# Mutating a nanobody against an archaeal ATPase

The target is an ATPase from Archaea, possibly a single domain of it.

Target sequence: MCLWVPEVTVVKRDGSREPFIYEKVVVSCLKAGATLEAARRIATKVLARLIAEDRKEVAAKELTRWILGMLREENEEWYRNWVVFDRAVKRRKTEEELKQREERG

Starting nanobody sequence: QVQLVESGGGLVQSGDSLRLSCTASGRISSFELMGWYRQAPGKRRELVADIYDDGSTDYADSVKGRFTISRDNTKDTVYLQMNSLKPEDTAVYYCNAFNLRARRLYWGKGTQVTVSS

Co-folded model of the target and the binder:
């Protein structure tokens, strides 16, 4: 028995929705410093799991958890790069929101 | 056509070991990923372990340290060594194999593992 590649929707924290894209996972892993071979392997495992679990929707947070777990198991530095980048992005967004409120207020 | 054949399931007592095996055959000669999923009655099918053709493995948290996956790429065969079995491991265990070019996941028919207390 084989399954066709299903259409899977990724649901983000803000409620927005987008299609799952295999290549987006590859690029995300590359940005964390992973080799192309590791990035493709991780993306392949994610895709296979989504198909195997018959997922029509998946939370972006859940996908991120799977990817980070696999990155960490292969190379702690790749995991740390991702975490540092994520923290820096969140910090900038918080600072921007505070400035906007002060300027209004 | 791709056919996956599992073997090694059965009824055992808590604490026992079992070894599952699964061989893929057919027109496709290679699979990037092979693995094991399980499904207990009334539950969703869940990942147990998988292994990539370069030997990279991944395990569900509930089986880490107890189960070991391995594969023989020359035979398209994947194995699952299950140690320290618990009643919670009772399920039908399914072998699968993934071909990336086709973006297709192939399944075996499953083998029952029952662990009595």
């Amino acid at each position: 028995m084989c399954l066709w590649v299903p259409e899977v929707t990724v649901v983000k924290r803000d409620g927005s929705r987008e299609p799952f894209i295999y290549e987006k996972v590859v690029v995300s892993c590359l940005k964390a410093g992973a080799t192309l071979e590791a990035a493709r392997r991780i993306a392949t495992k994610v895709l296979a799991r989504l198909i195997a679990e018959d997922r029509k929707e998946v939370a972006a947070k859940e996908l991120t958890r799977w990817i980070l777990g696999m990155l960490r198991e292969e190379n702690e530095e790749w995991y740390r790069n991702w975490v540092v980048f994520d923290r820096a992005v969140k910090r900038r967004k918080t600072e921007e929101e505070l400035k906007q409120r002060e300027e209004r207020g | 056509q791709v056919q996956l054949v599992e073997s090694g399931g059965g009824l055992v007592q808590s604490g026992d070991s079992l070894r599952l095996s699964c061989t893929a055959s057919g027109r496709i000669s290679s699979f990037e990923l092979m693995g094991w999923y399980r499904q207990a009655p009334g539950k969703r099918r869940e990942l147990v372990a998988d292994i990539y053709d370069d030997g990279s493995t991944d395990y569900a948290d509930s089986v880490k340290g107890r189960f070991t996956i391995s594969r023989d790429n020359t035979k398209d065969t994947v194995y699952l060594q299950m140690n320290s079995l618990k009643p919670e491991d009772t399920a039908v265990y399914y072998c699968n194999a993934f071909n990336l070019r086709a973006r297709r996941l192939y399944w075996g028919k499953g083998t029952q593992v029952t662990v009595s207390s």

All structures here are modelled, so every effect on binding is a prediction rather than a measurement.

## Variant 1

Problem: Does the binder carrying L33->R + Y52->R bind the target less well than the starting design?

Solution: Yes, it is predicted to bind far less well. Binder L33 originally rests on target K45, and Y52 on target R41 and T44. The variant has no reliable placement, plausibly because its new arginines face a patch that is already positive.

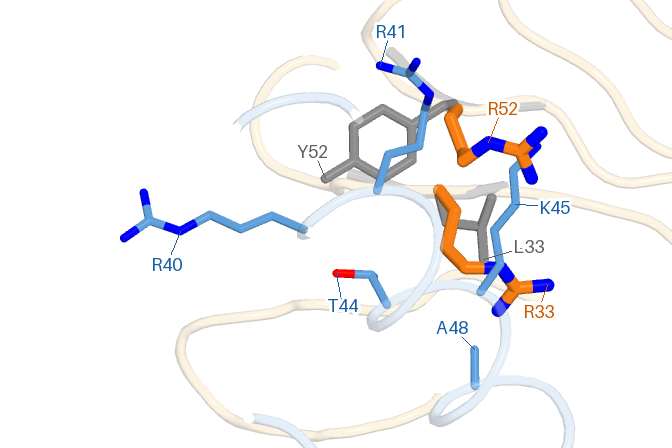
L33->R + Y52->R is laid onto the earlier pose, with old side chains gray, new ones orange, and target residues, including R41, T44 and K45, blue. Only one of the repeated predictions is pictured each time, with dashes for its possible hydrogen bonds; the text follows the consensus of the predictions, so the two can differ.

## Variant 2

Problem: What's the verdict on Y52->F + F98->I + R104->L?

Solution: Unfavourable, with much weaker predicted binding. The model cannot settle on a complex. Shrinking binder F98, which covers target T44, L47, A48 and I51, may be costly, but its effect cannot be separated from the other two mutations.

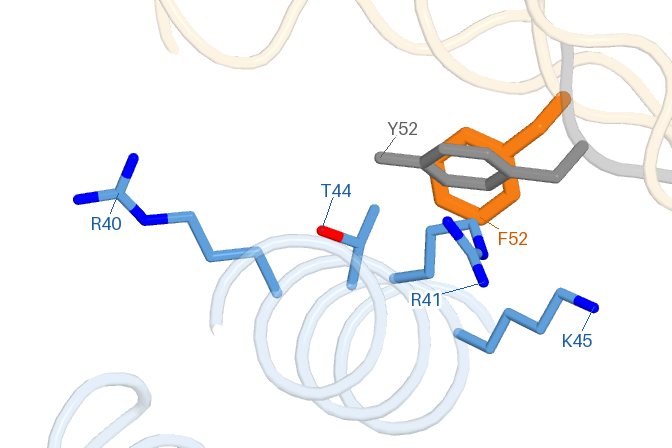
Y52->F is shown with target R41, T44 and K45.

## Variant 3

Problem: Which label fits D58->S: beneficial, detrimental, or neutral?

Solution: Beneficial, by prediction. Binder D58 only grazes target K45 and M70, whereas serine hydrogen-bonds to K45. The backbone of binder S56 also bonds to that lysine, and binder Y37 and L47 gain contacts with target E53. A small hydroxyl seems to fit here better than a carboxylate. This becomes the running best.

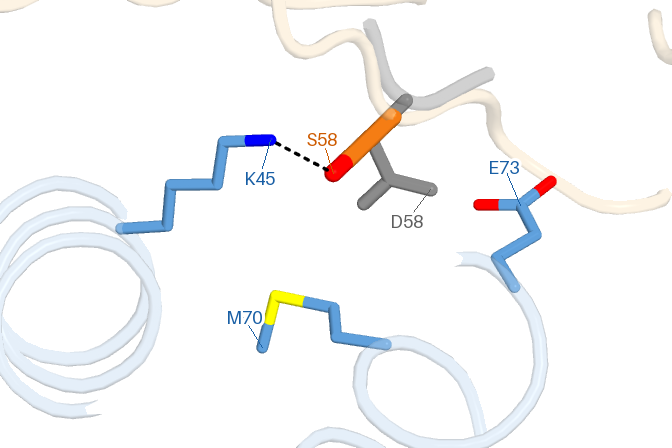
D58->S is shown with target K45, M70 and E73.

## Variant 4

Problem: If L105->V went into the binder, would the complex be more or less stable?

Solution: Less stable, in the model. Valine still lies against target I51 and A52, but the backbone hydrogen bond to target L3 disappears, as does the packing of binder D50 against target K45. A shorter side chain that branches near the backbone may seat the CDR3 loop less well.

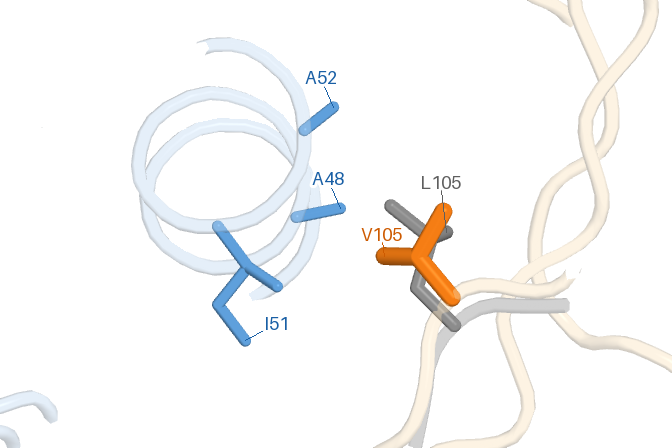
L105->V is shown with target A48, I51 and A52.

## Variant 5

Problem: Does the S58->T variant hold on to the target more tightly?

Solution: Seemingly not; its predicted grip stays similar. Threonine also carries a hydroxyl and keeps the hydrogen bond to target K45, while its extra methyl apparently adds little. The running best keeps S58.

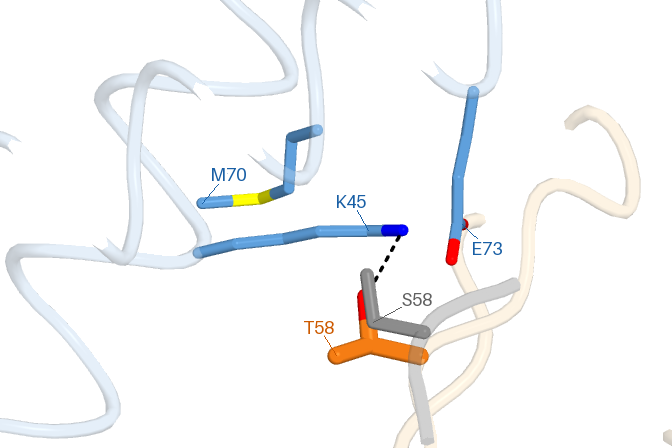
S58->T is shown with target K45, M70 and E73.

## Variant 6

Problem: Would you expect S56->W + S58->F to destabilise the complex?

Solution: Yes, the model destabilises it greatly. Both CDR2 serines hydrogen-bond to target K45, and S56 also to target R41. The rings give up those bonds, with W56 lying against target M70 and E73, and F58 against target R49. Bulk appears a poor substitute for this polar network.

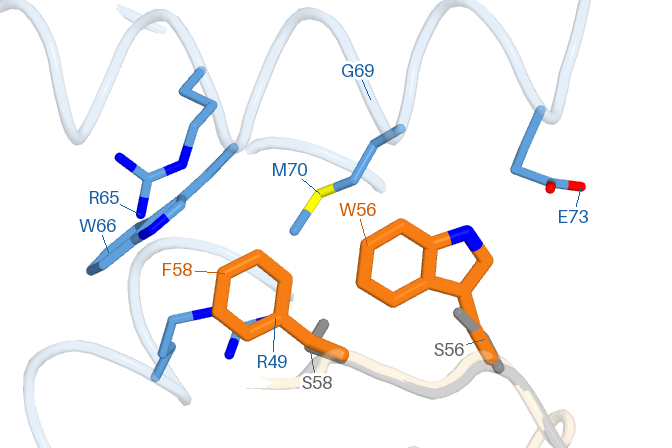
S56->W + S58->F is shown near target R49, M70 and E73, with the old binder laid onto the new pose.

## Variant 7

Problem: Does the Y52->L + D54->S variant bind less well than the running best?

Solution: Yes, less well, by prediction. Binder L52 still reaches target R41 and K45 but misses T44, and S54 cannot make the aspartate's salt bridge to target R41. Binder Y37 and L47 also release target E53. Any of these losses could contribute.

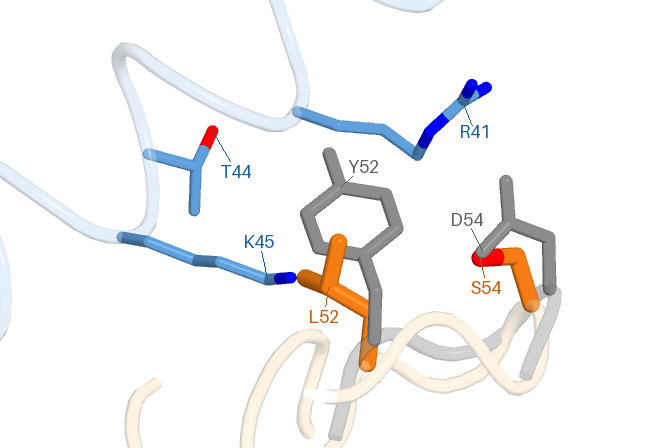
Y52->L + D54->S is shown with target R41, T44 and K45.

## Variant 8

Problem: What's the verdict on S56->N + R103->I?

Solution: Favourable: predicted binding improves. Binder N56 keeps hydrogen bonds to target R41 and K45. In CDR3, position 103 trades packing against target V5 for glancing contact with the target's nonpolar L3, W4, L47 and I51, which may suit an uncharged residue. Framework contacts with target E53 are lost, however, so the contacts do not clearly explain the gain. Both mutations join the running best.

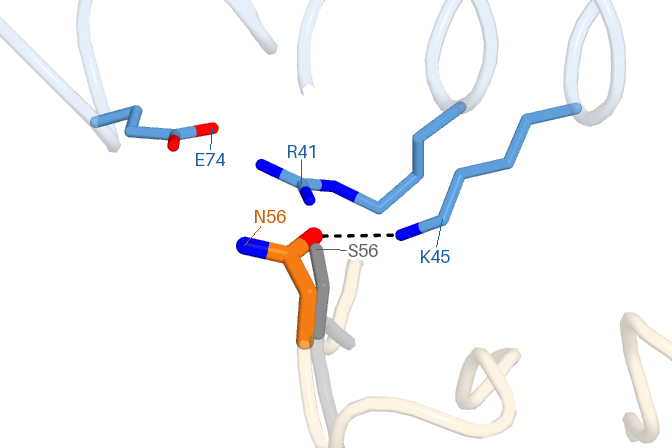
S56->N is shown with target R41, K45 and E74.

## Variant 9

Problem: Is Y52->E + D54->E beneficial, detrimental, or neutral?

Solution: Strongly detrimental, in the model. Binder E52 gains a salt bridge to target R41, but the longer acid at 54 loses its own and sits near the target's negative E37. Binder N56 also lets go of R41. Where a charge sits seems to matter more than how much is added.

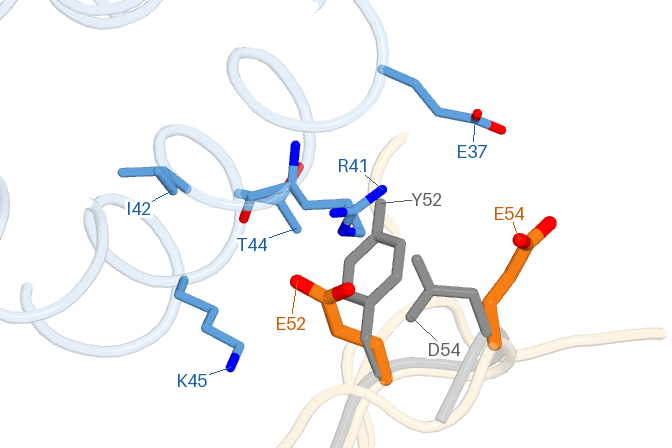
Y52->E + D54->E is shown with target E37, R41 and K45.

## Variant 10

Problem: With D50->H + N56->D in the binder, would the complex be more or less stable?

Solution: Far less stable, by prediction. Binder D50's salt bridge to target K45 goes, and the histidine leans on target R49 as the binder shifts. Binder D56 pairs with K45 instead, but lies close to target E73, where repulsion may offset that attraction.

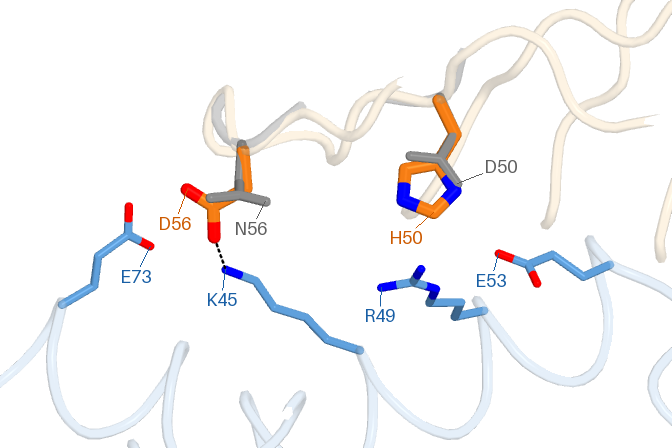
D50->H + N56->D is shown near target K45, R49 and E73, with the old binder laid onto the new pose.

## Variant 11

Problem: Does the Y52->F + D54->P + F98->H variant hold on more tightly?

Solution: Seemingly not; its modelled grip loosens sharply. Binder F52 retains the tyrosine's contacts, but proline removes the salt bridge to target R41. The more polar H98 only brushes target A48, where phenylalanine covers a stretch of helix. These two losses are the likelier causes, though neither is isolated.

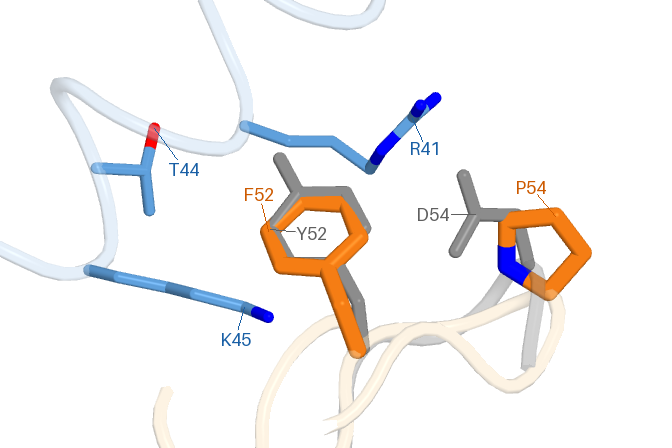
Y52->F + D54->P is shown with target R41, T44 and K45.

## Variant 12

Problem: Would you expect L33->F + L100->Y + I103->V to destabilise the complex?

Solution: Yes, severe destabilisation is predicted. In the running best, L33 meets target K45 and L100 meets target L3 and T44. Larger rings might crowd these sites, but without a dependable model of the complex the cause stays open.

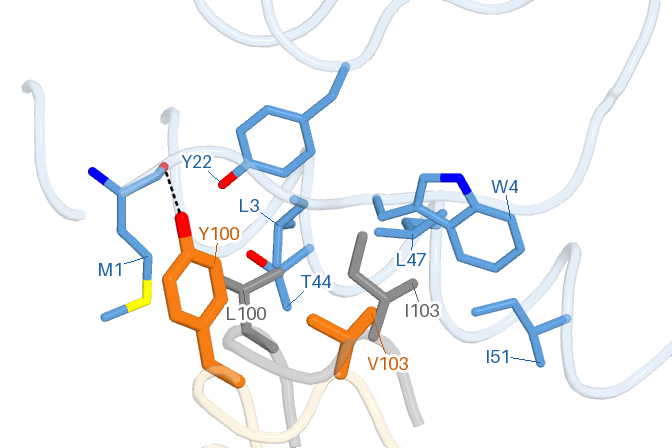
L100->Y + I103->V is shown with target L3, W4, Y22 and L47.

## Variant 13

Problem: Does the D50->E + Y52->W + L100->Y variant bind less well than the running best?

Solution: Yes, predicted binding is much weaker. Binder E50 keeps its charge yet loses the salt bridge to target K45, suggesting that length matters. Binder W52 also loses touch with K45, and position 100 moves from target L3 and T44 to Y22 and L47. Each mutation's share is unknown.

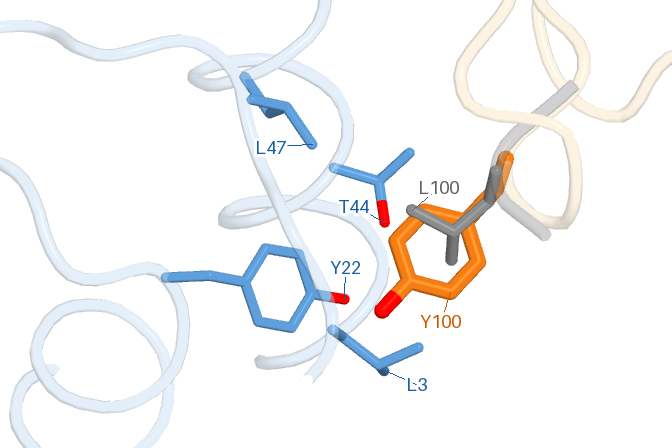
L100->Y is shown with target L3, Y22, T44 and L47.

## Variant 14

Problem: What's the verdict on L33->V + Y52->S + N99->L?

Solution: Favourable, with stronger computed binding. In CDR1, V33 reaches target T44 as well as K45. Binder S52 touches only target R41, and position 99 has no lasting target contact before or after. Binder Y37 and L47 regain target E53, and binder R45 hydrogen-bonds to the backbone of target A52. Perhaps the smaller side chains together let the framework settle against the helix. All three mutations enter the running best.

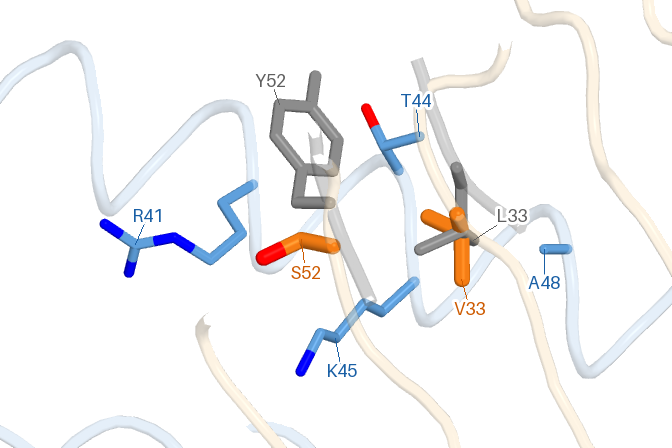
L33->V + Y52->S is shown with target R41, T44, K45 and A48.

## Variant 15

Problem: Which label fits D54->N + S58->V + R101->L: beneficial, detrimental, or neutral?

Solution: Detrimental, by a wide predicted margin. Binder N54 still touches target R41, but without a salt bridge. Binder V58, lacking a hydroxyl, exchanges the bond to target K45 for contact with M70, and binder N56 turns to target E74. Position 101 has no persistent contact either way, so the broken CDR2 network is the probable cause.

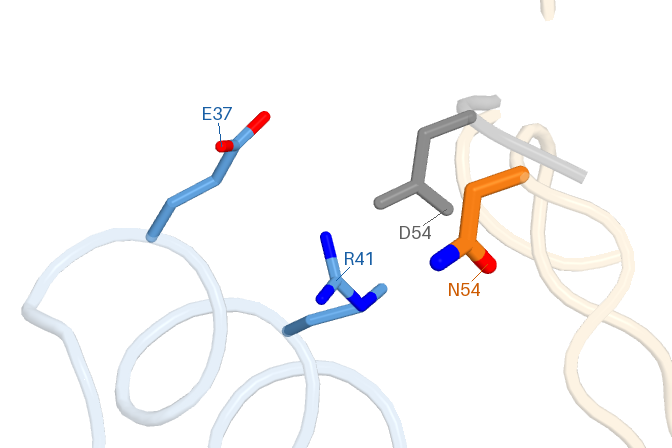
D54->N is shown with target E37 and R41.

## Variant 16

Problem: If V33->S went into the binder, would the complex be more or less stable?

Solution: Less stable, in the model. Valine nestles against target T44 and K45, while serine merely skims target A48. Even a lysine has a nonpolar stem, and serine probably offers too little surface to cover it.

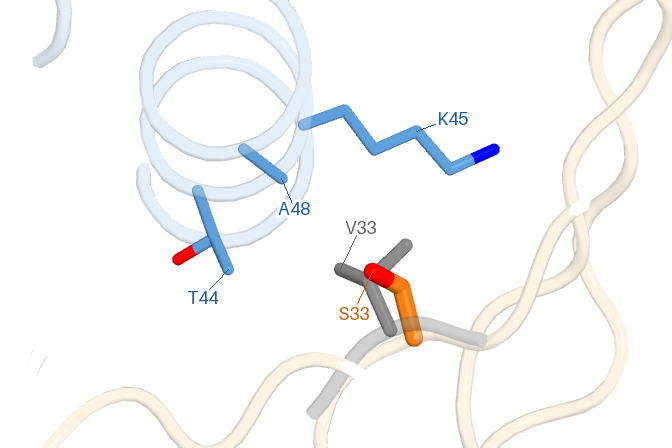
V33->S is shown with target T44, K45 and A48.

## Variant 17

Problem: Does the L105->F variant hold on to the target more tightly?

Solution: Seemingly not; its predicted grip loosens. The ring reaches target A48 in addition to I51 and A52, but binder V33 loses target T44. Extra bulk here may disturb the fit further along the helix.

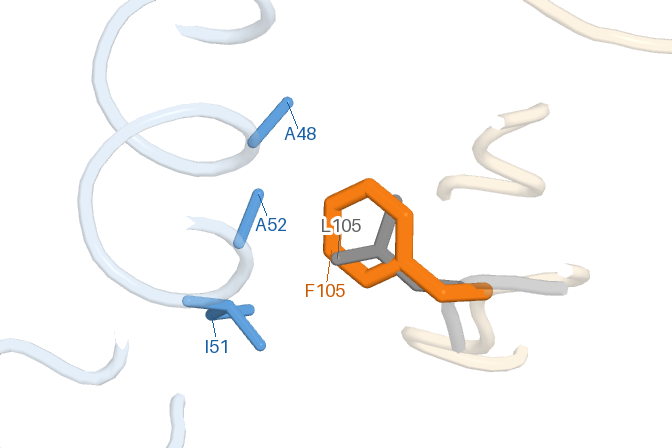
L105->F is shown with target A48, I51 and A52.

## What this target wants

The overall best is variant 14, which carries L33->V + Y52->S + S56->N + D58->S + N99->L + R103->I and is predicted to bind far better than the starting design.

Final sequence: QVQLVESGGGLVQSGDSLRLSCTASGRISSFEVMGWYRQAPGKRRELVADISDDGNTSYADSVKGRFTISRDNTKDTVYLQMNSLKPEDTAVYYCNAFLLRAIRLYWGKGTQVTVSS

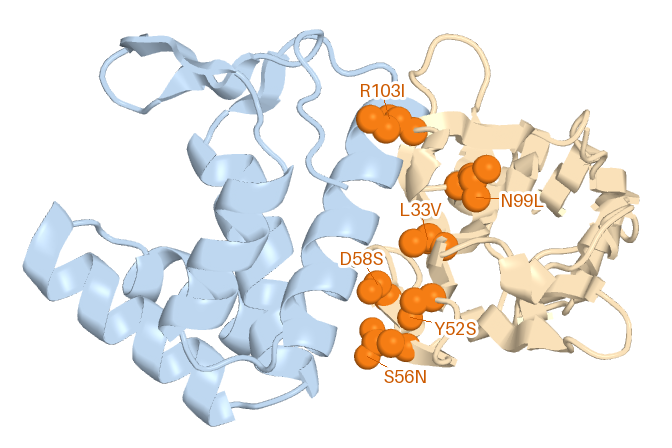
The final complex shows the target in pale blue, the binder in pale orange, and side chains that differ from the start as orange spheres.

Around target R41 and K45, the predictions favour short polar side chains on the binder: aspartates at 50 and 54 for salt bridges, asparagine or serine at 56, and serine or threonine at 58 for hydrogen bonds. Binder position 52 need not be aromatic, at least alongside V33 and L99.

Along the target helix from T44 to A52, they favour nonpolar binder residues of matched size: valine at 33, phenylalanine at 98, and leucine at 105, which beats both a smaller and a larger replacement. Binder framework residues Y37, R45, L47 and W107 extend the interface around target A52 and E53.

The predictions disfavour arginines facing the target's positive patch, rings at binder positions 56 and 58, and replacement of binder D50, D54 or F98, although these warnings all come from mutations made in combination.